Mutating a minibinder against an InsJ-like helix-turn-helix protein

The target is the insertion element IS150 protein InsJ-like helix-turn-helix domain-containing protein from Suicoccus acidiformans, or possibly one domain of it.

Target sequence: MGVDGVEFLVRKEVDSLTKRRKTPEEKLAIVEAYLQTDLTYQEVADKYDVTYANVYAWVKKYQQQGRDGFIKPSNLQEAETESDLAETQRLKEYKKTLLLEKKFLEVQRIALMRKGVVRQRVGRLDDELICFMTIYELAEEGYNLSLLTRVLEVSSLRYYIWLLGQN

The binder is a three-helix minibinder of 75 residues, starting from this sequence: SSEKEEMEKEEKMELKPQIFDVYYEILTKFFPELSDEEIEDHLLEMEELIANKNPKEMEEVKQMVKELYEMLAAQ

The site has two mostly helical patches. One, around target Y52, A53, Y56 and A57, meets binder F20, Y24, L43 and E47. The other, around target Y160, I161 and L164, meets the binder's third helix. All structures and changes in binding described here come from calculation, not experiment. Each trial adds mutations to the best design so far and is compared with it. Because the mutations come in groups, explanations for any one of them are inferences.

Trial 1 makes K16R, L43E and M46I, and is predicted to be harmful. Beforehand, binder K16 contacts target Q42 and Y52, binder L43 rests on target Y56 and A57, and binder M46 grazes target L157. The mutant cannot be placed reliably, so its contacts are unknown. Burying a charge where leucine sat is one plausible cost.

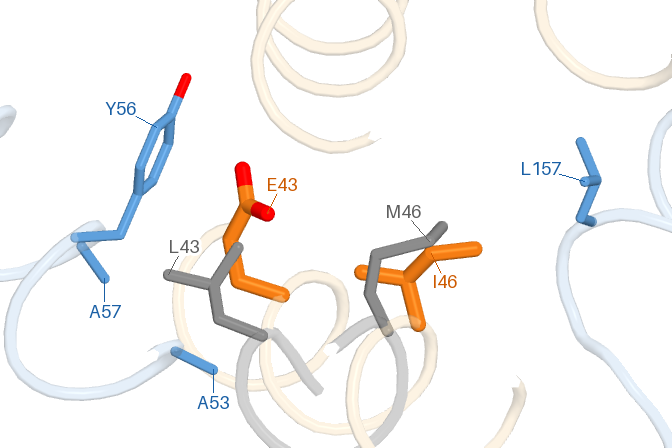
Binder mutations L43E and M46I near target Y56, A57 and L157, with old side chains gray, new ones orange and target residues blue. Here and below, any dashes link polar atoms that lie close in one sampled model; the text goes by what most predictions agree on, which may be fewer bonds.

Trial 2 combines P17E, Y24H and L27N in the first helix, and is favored by the calculation. Like the proline, binder E17 only skims the target. Binder H24 stays against target Y56 and K60 but lacks the tyrosine's hydrogen bond to target Q64, and position 27 has no lasting contact either way. These contacts do not explain the gain. All three mutations are carried forward.

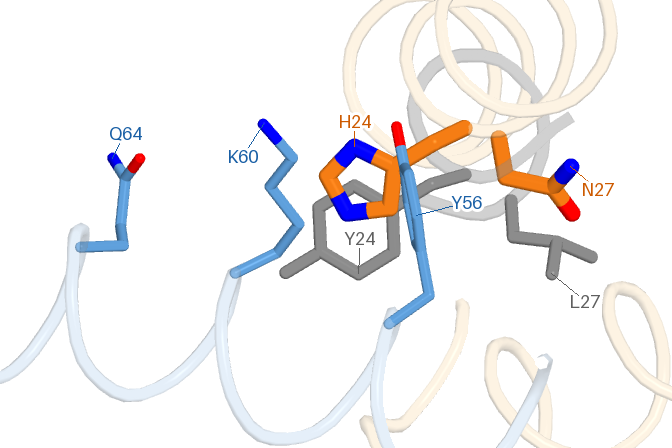
Binder mutations Y24H and L27N, with target Y56, K60 and Q64.

In trial 3, L49F and L72F give a design predicted to bind more tightly. In the second helix, binder F49 keeps the leucine's contact with target L157 and also reaches I161. In the third, binder F72 meets target Y160, which the leucine had ceased to touch consistently. Binder Y23, E45 and L68 also gain contacts on this patch. The larger rings probably cover its nonpolar surface more fully, and both are kept.

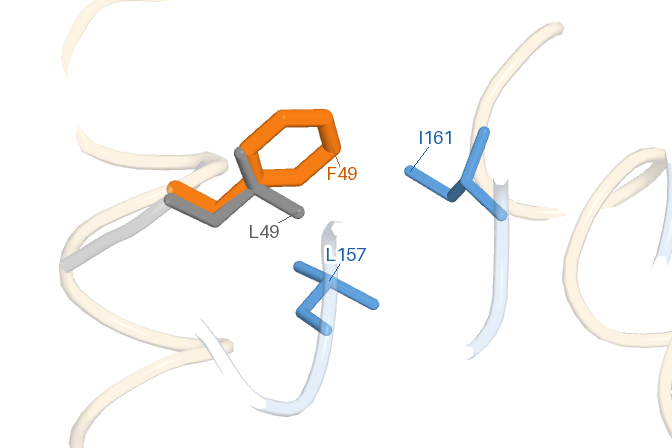
Binder mutation L49F beside target L157 and I161.

Trial 4 introduces K16I, E17Y and F20M, which are expected to hurt considerably. Position 16 still contacts target Y52, and binder Y17 adds target Y56 to its position's contact with Y41. However, binder M20 loses the phenylalanine's contact with target A53 and its backbone hydrogen bond to Y56. A flexible chain may fit among these tyrosines less well than a flat ring.

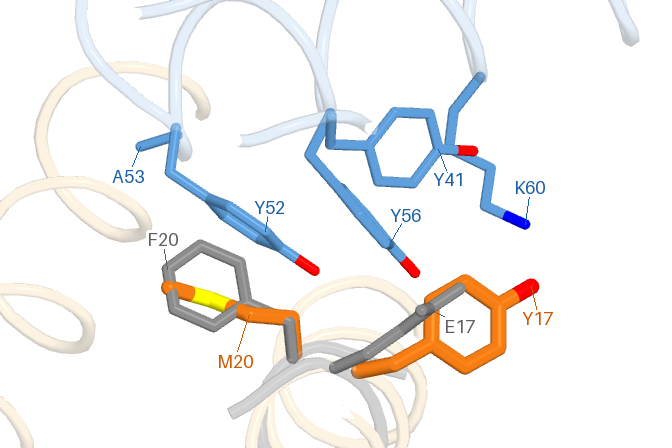
Binder mutations F20M and E17Y among target Y41, Y52, A53 and Y56.

Trial 5, with K16R, D21E and F49N, is disfavored by the calculation. Binder R16 gains a hydrogen bond to target Q42, but binder E21, one carbon longer than aspartate, gives up hydrogen bonding to target Y56. The small, polar binder N49 leaves target L157 and I161. Losses on both patches seem to outweigh the new bond.

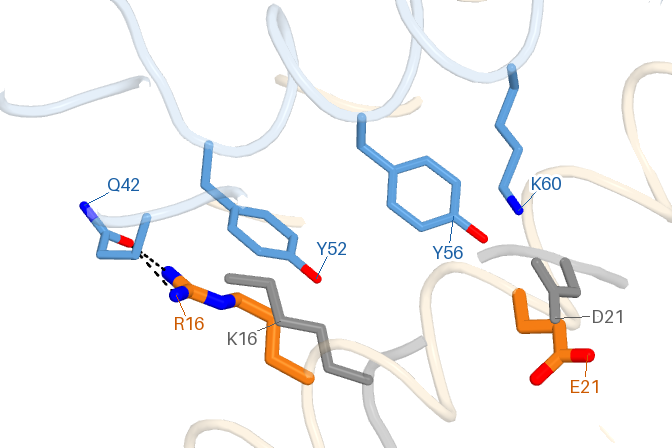
Binder mutations K16R and D21E near target Q42, Y52 and Y56.

Trial 6 tries E17K, H42N and N52D, a set predicted to be harmless but no help. Position 17 trades contact with target Y41 for a faint touch on Y52, position 42 loosens its contact with target S156, and binder loop position 52 stays off the interface. These peripheral contacts may matter little. The best design so far is unchanged.

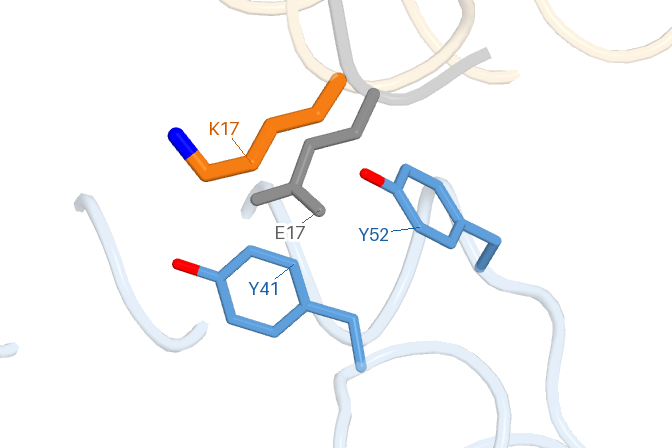
Binder mutation E17K near target Y41 and Y52.

With E45F and F49M, the trial 7 design is predicted to bind much more weakly. Binder E45 had hydrogen-bonded to target S155 and, along with binder F49, covered target L157. Both new side chains lie against target R158 as the binder shifts, and contacts with target Y160 and L164 are lost elsewhere. The original pair may hold the binder in register on this patch.

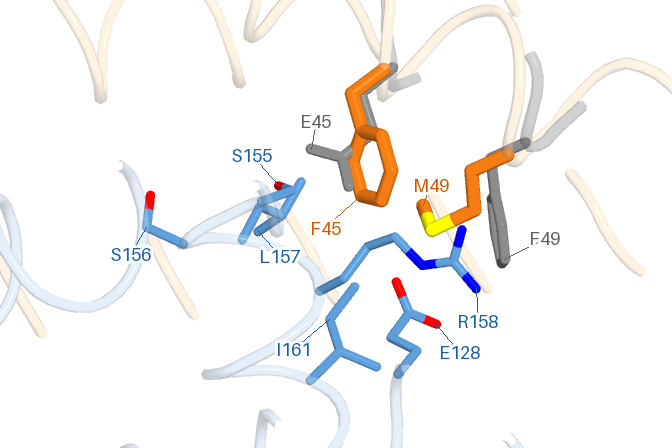
Binder mutations E45F and F49M, with target S155, L157, R158 and I161.

Trial 8 makes Y23F, M71F and F72L, and is expected to hurt. Position 23 keeps its contacts, while binder F71 retains target L163 but exchanges L164 for N167. Binder L72 loses target Y160 and only brushes L163. This agrees with trial 3 in suggesting that an aromatic ring suits position 72.

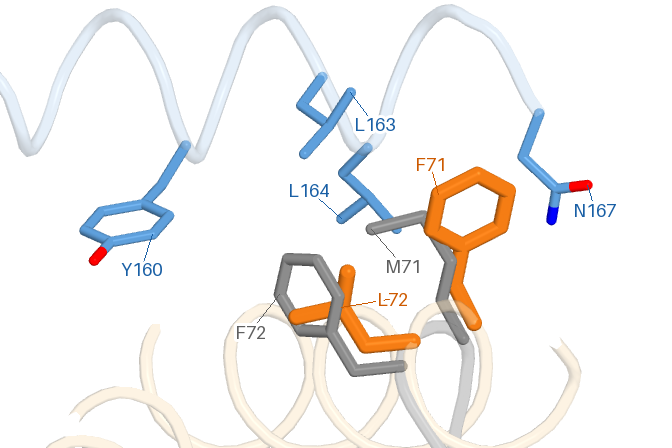
Binder mutations M71F and F72L beside target Y160, L163, L164 and N167.

Trial 9 pairs D41Q with L43W and is strongly disfavored by the calculation. Binder D41 has no persistent contact to lose, whereas binder L43 sits against target Y56 and A57. No dependable arrangement emerges for the mutant, but tryptophan may be too bulky for the space that leucine fills.

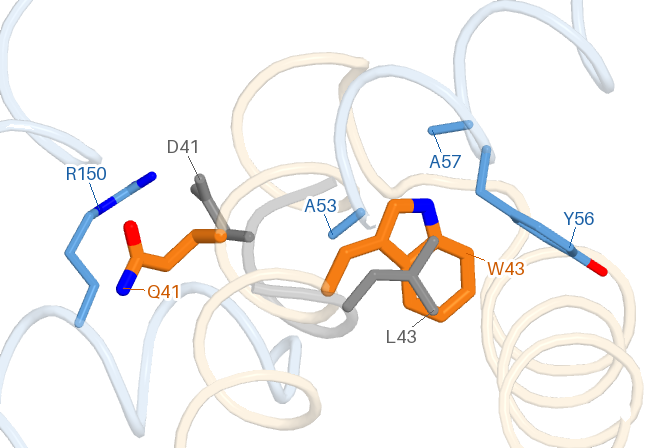
Binder mutations L43W and D41Q, with target A53, Y56, A57 and R150.

In trial 10, K16M, E47F and M71D are predicted to be very harmful. Position 16 remains on target Y52. Binder F47 lies over target T51, Y52 and A53 but cannot make the glutamate's hydrogen bond to the A53 backbone. Binder D71 largely loses the methionine's contacts with target L163 and L164, whose nonpolar side chains are probably poor partners for a carboxylate.

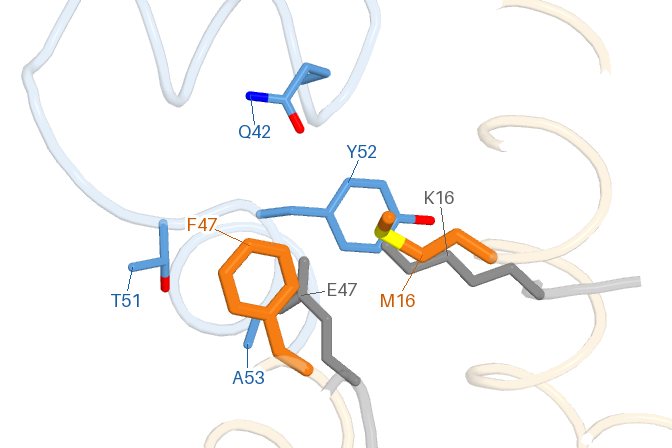
Binder mutations E47F and K16M near target Q42, T51, Y52 and A53.

Trial 11 introduces H24Y, H42K and K62L, which are predicted to be helpful. The restored binder Y24 stays against target Y56 and K60 and regains its hydrogen bond to Q64. Binder K42 hydrogen-bonds to target S156, where histidine only rested against it. Position 62 remains off the interface, and binder F72 adds target L145. The new polar contacts may explain the gain, despite some packing lost elsewhere. All three mutations are carried forward.

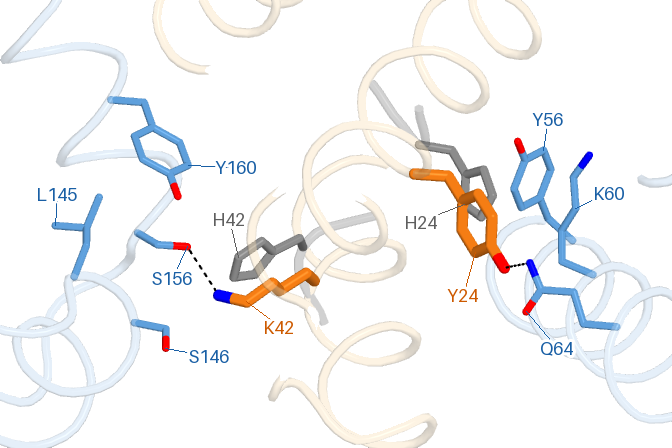
Binder mutations H24Y and H42K, with target Y56, K60, Q64 and S156.

Trial 12 applies Y23F, E48K and F72L, and the design is predicted to bind far more weakly. Binder F23 keeps target Y160 and adds L157, and position 48 stays clear of the target. Binder L72 loses the ring's contacts with target L145 and Y160. That loss is a likely cause, although Y23F accompanies it here as in trial 8, so their effects cannot be separated.

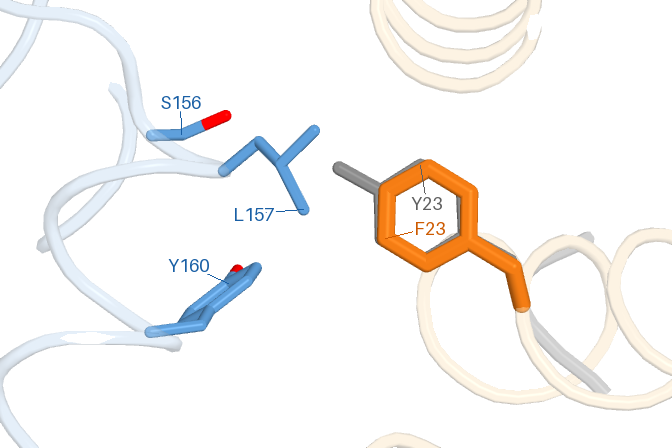
Binder mutation Y23F near target S156, L157 and Y160.

Trial 13 places K42R, L43S and E45N in the second helix, and is expected to hurt badly. Binder R42 keeps the hydrogen bond to target S156 and adds one to Y160. However, binder S43 touches target A53 instead of Y56 and A57, and binder N45 loses the bond to target S155. The shorter side chains probably leave gaps that the arginine cannot offset.

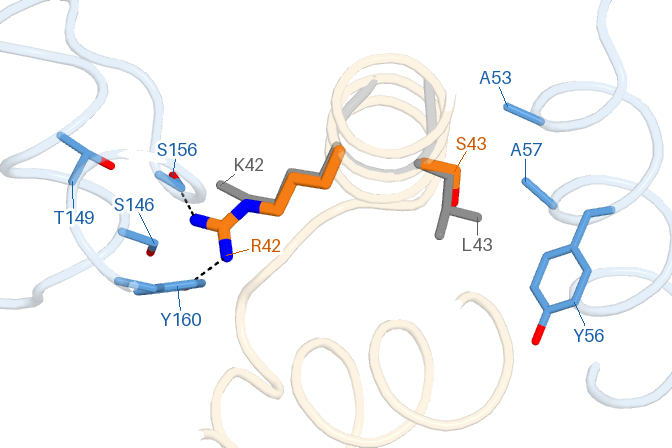
Binder mutations K42R and L43S, with target A53, Y56, A57, S156 and Y160.

F20K, L34E and F72I make up trial 14, which the calculation strongly disfavors. Binder E34, in a loop, gains a hydrogen bond to target S146. Binder K20 still touches target Y56 but loses Y52, A53 and the backbone hydrogen bond, while binder I72 keeps target Y160 and loses L145. Removing an aromatic ring from each patch is the likely cost.

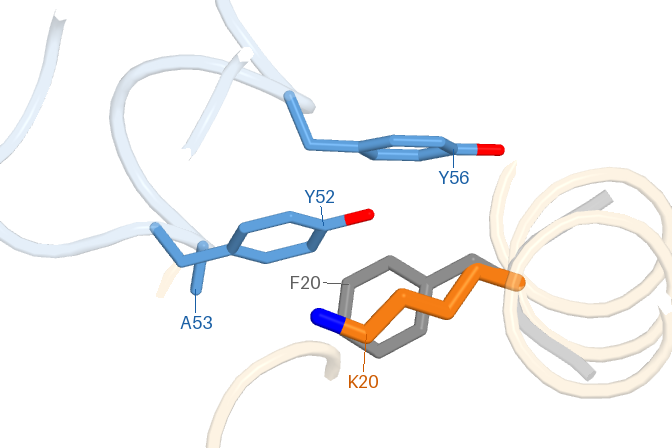
Binder mutation F20K beside target Y52, A53 and Y56.

Trial 15 makes K16S and E33L, a pair predicted to be very harmful. Binder S16 hydrogen-bonds to target Y52 in place of the lysine's packing. In the loop, binder L33 cannot make the glutamate's hydrogen bonds to target N144 and S146, and it finds no substitute contact. This polar edge of the site appears to need a polar partner.

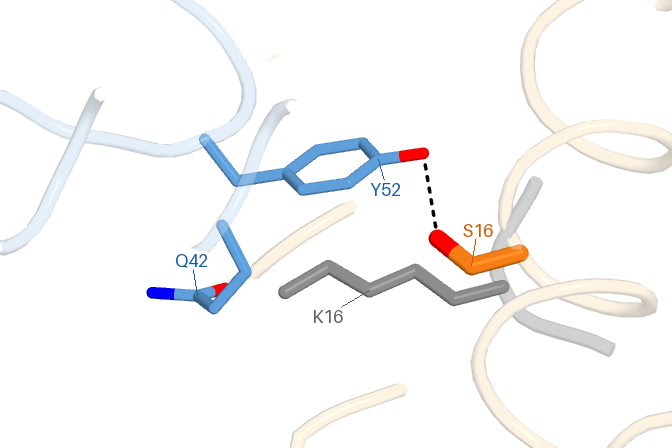
Binder mutation K16S near target Q42 and Y52.

In trial 16, K16Q, F20W and K42E are expected to hurt greatly. Binder Q16 still meets target Y52, and binder E42 still hydrogen-bonds to target S156. Binder W20 has the same neighbors as the phenylalanine but lacks its backbone bond to target Y56. Such modest differences hardly explain the size of the effect; the larger ring or the loss of positive charge may contribute.

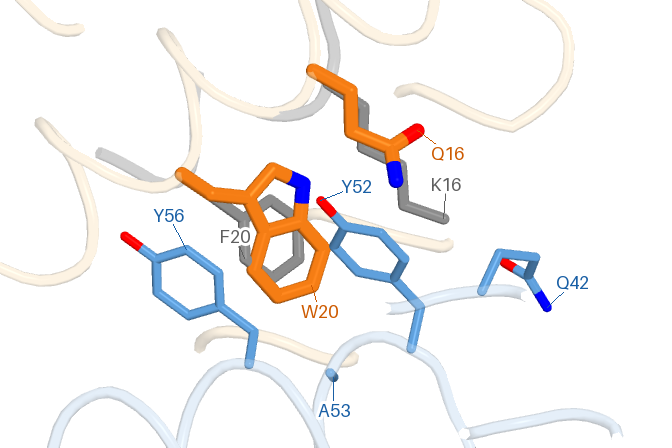
Binder mutations F20W and K16Q among target Q42, Y52, A53 and Y56.

Trial 17 combines K16L, D21E and F49M, and the design is predicted to bind more weakly. Position 16 keeps target Y52. As in trial 5, binder E21 loses hydrogen bonding to target Y56, as does the backbone of binder F20. Binder M49 reaches target L157 but not I161, much like the starting leucine. Either loss could account for the result.

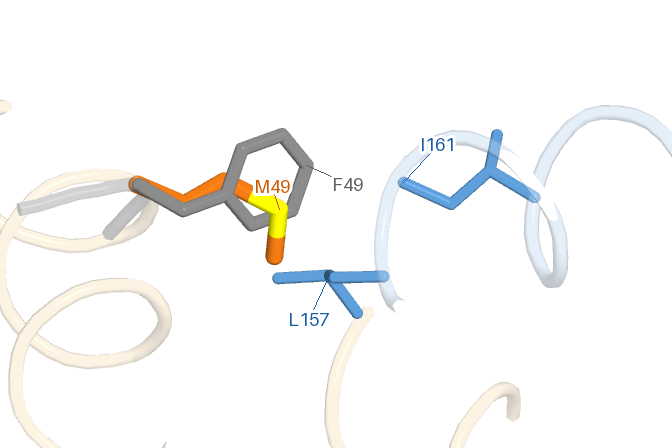
Binder mutation F49M beside target L157 and I161.

The best design overall comes from trial 11. It carries P17E, L27N, H42K, L49F, K62L and L72F, with position 24 back to tyrosine. Its interface is modelled with confidence, and it is predicted to bind much more tightly than the starting design.

Final sequence: SSEKEEMEKEEKMELKEQIFDVYYEINTKFFPELSDEEIEDKLLEMEEFIANKNPKEMEEVLQMVKELYEMFAAQ

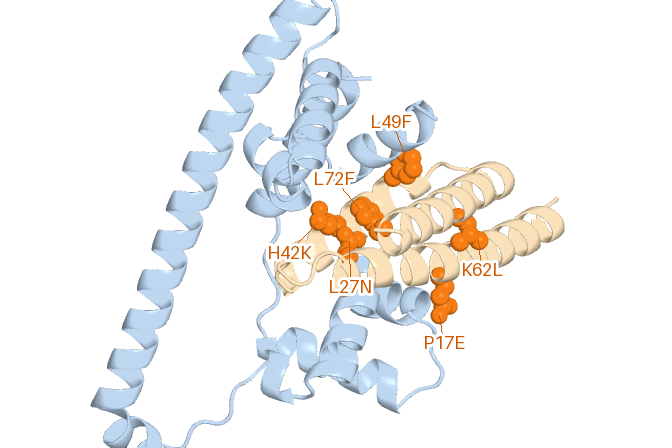
The final complex, with the target pale blue, the binder pale orange and side chains that differ from the start as orange spheres.

On the patch around target Y52, A53, Y56 and A57, the predictions favor closely fitted nonpolar side chains: phenylalanine at binder position 20 and leucine at 43. Around them, binder D21 hydrogen-bonds to target Y56, binder Y24 to target Q64, and binder E47 to the target backbone. Binder D36 and E40 add polar contacts that no trial tests. Every set that replaces binder K16 is disfavored, but each also alters another contact, so the lysine's own importance is uncertain.

On the patch around target L145, L157, Y160 and I161, the predictions favor phenylalanines at binder positions 49 and 72, with methionine at 71. At its polar rim they favor hydrogen-bonding partners: binder E33 for target N144 and S146, binder K42 for target S156, and binder E45 for target S155. They argue against resizing or charging positions 20 and 43, lengthening binder D21, removing the rings at 49 and 72, or replacing hydrogen-bonded glutamates with nonpolar residues, even when the same set of mutations adds a contact elsewhere.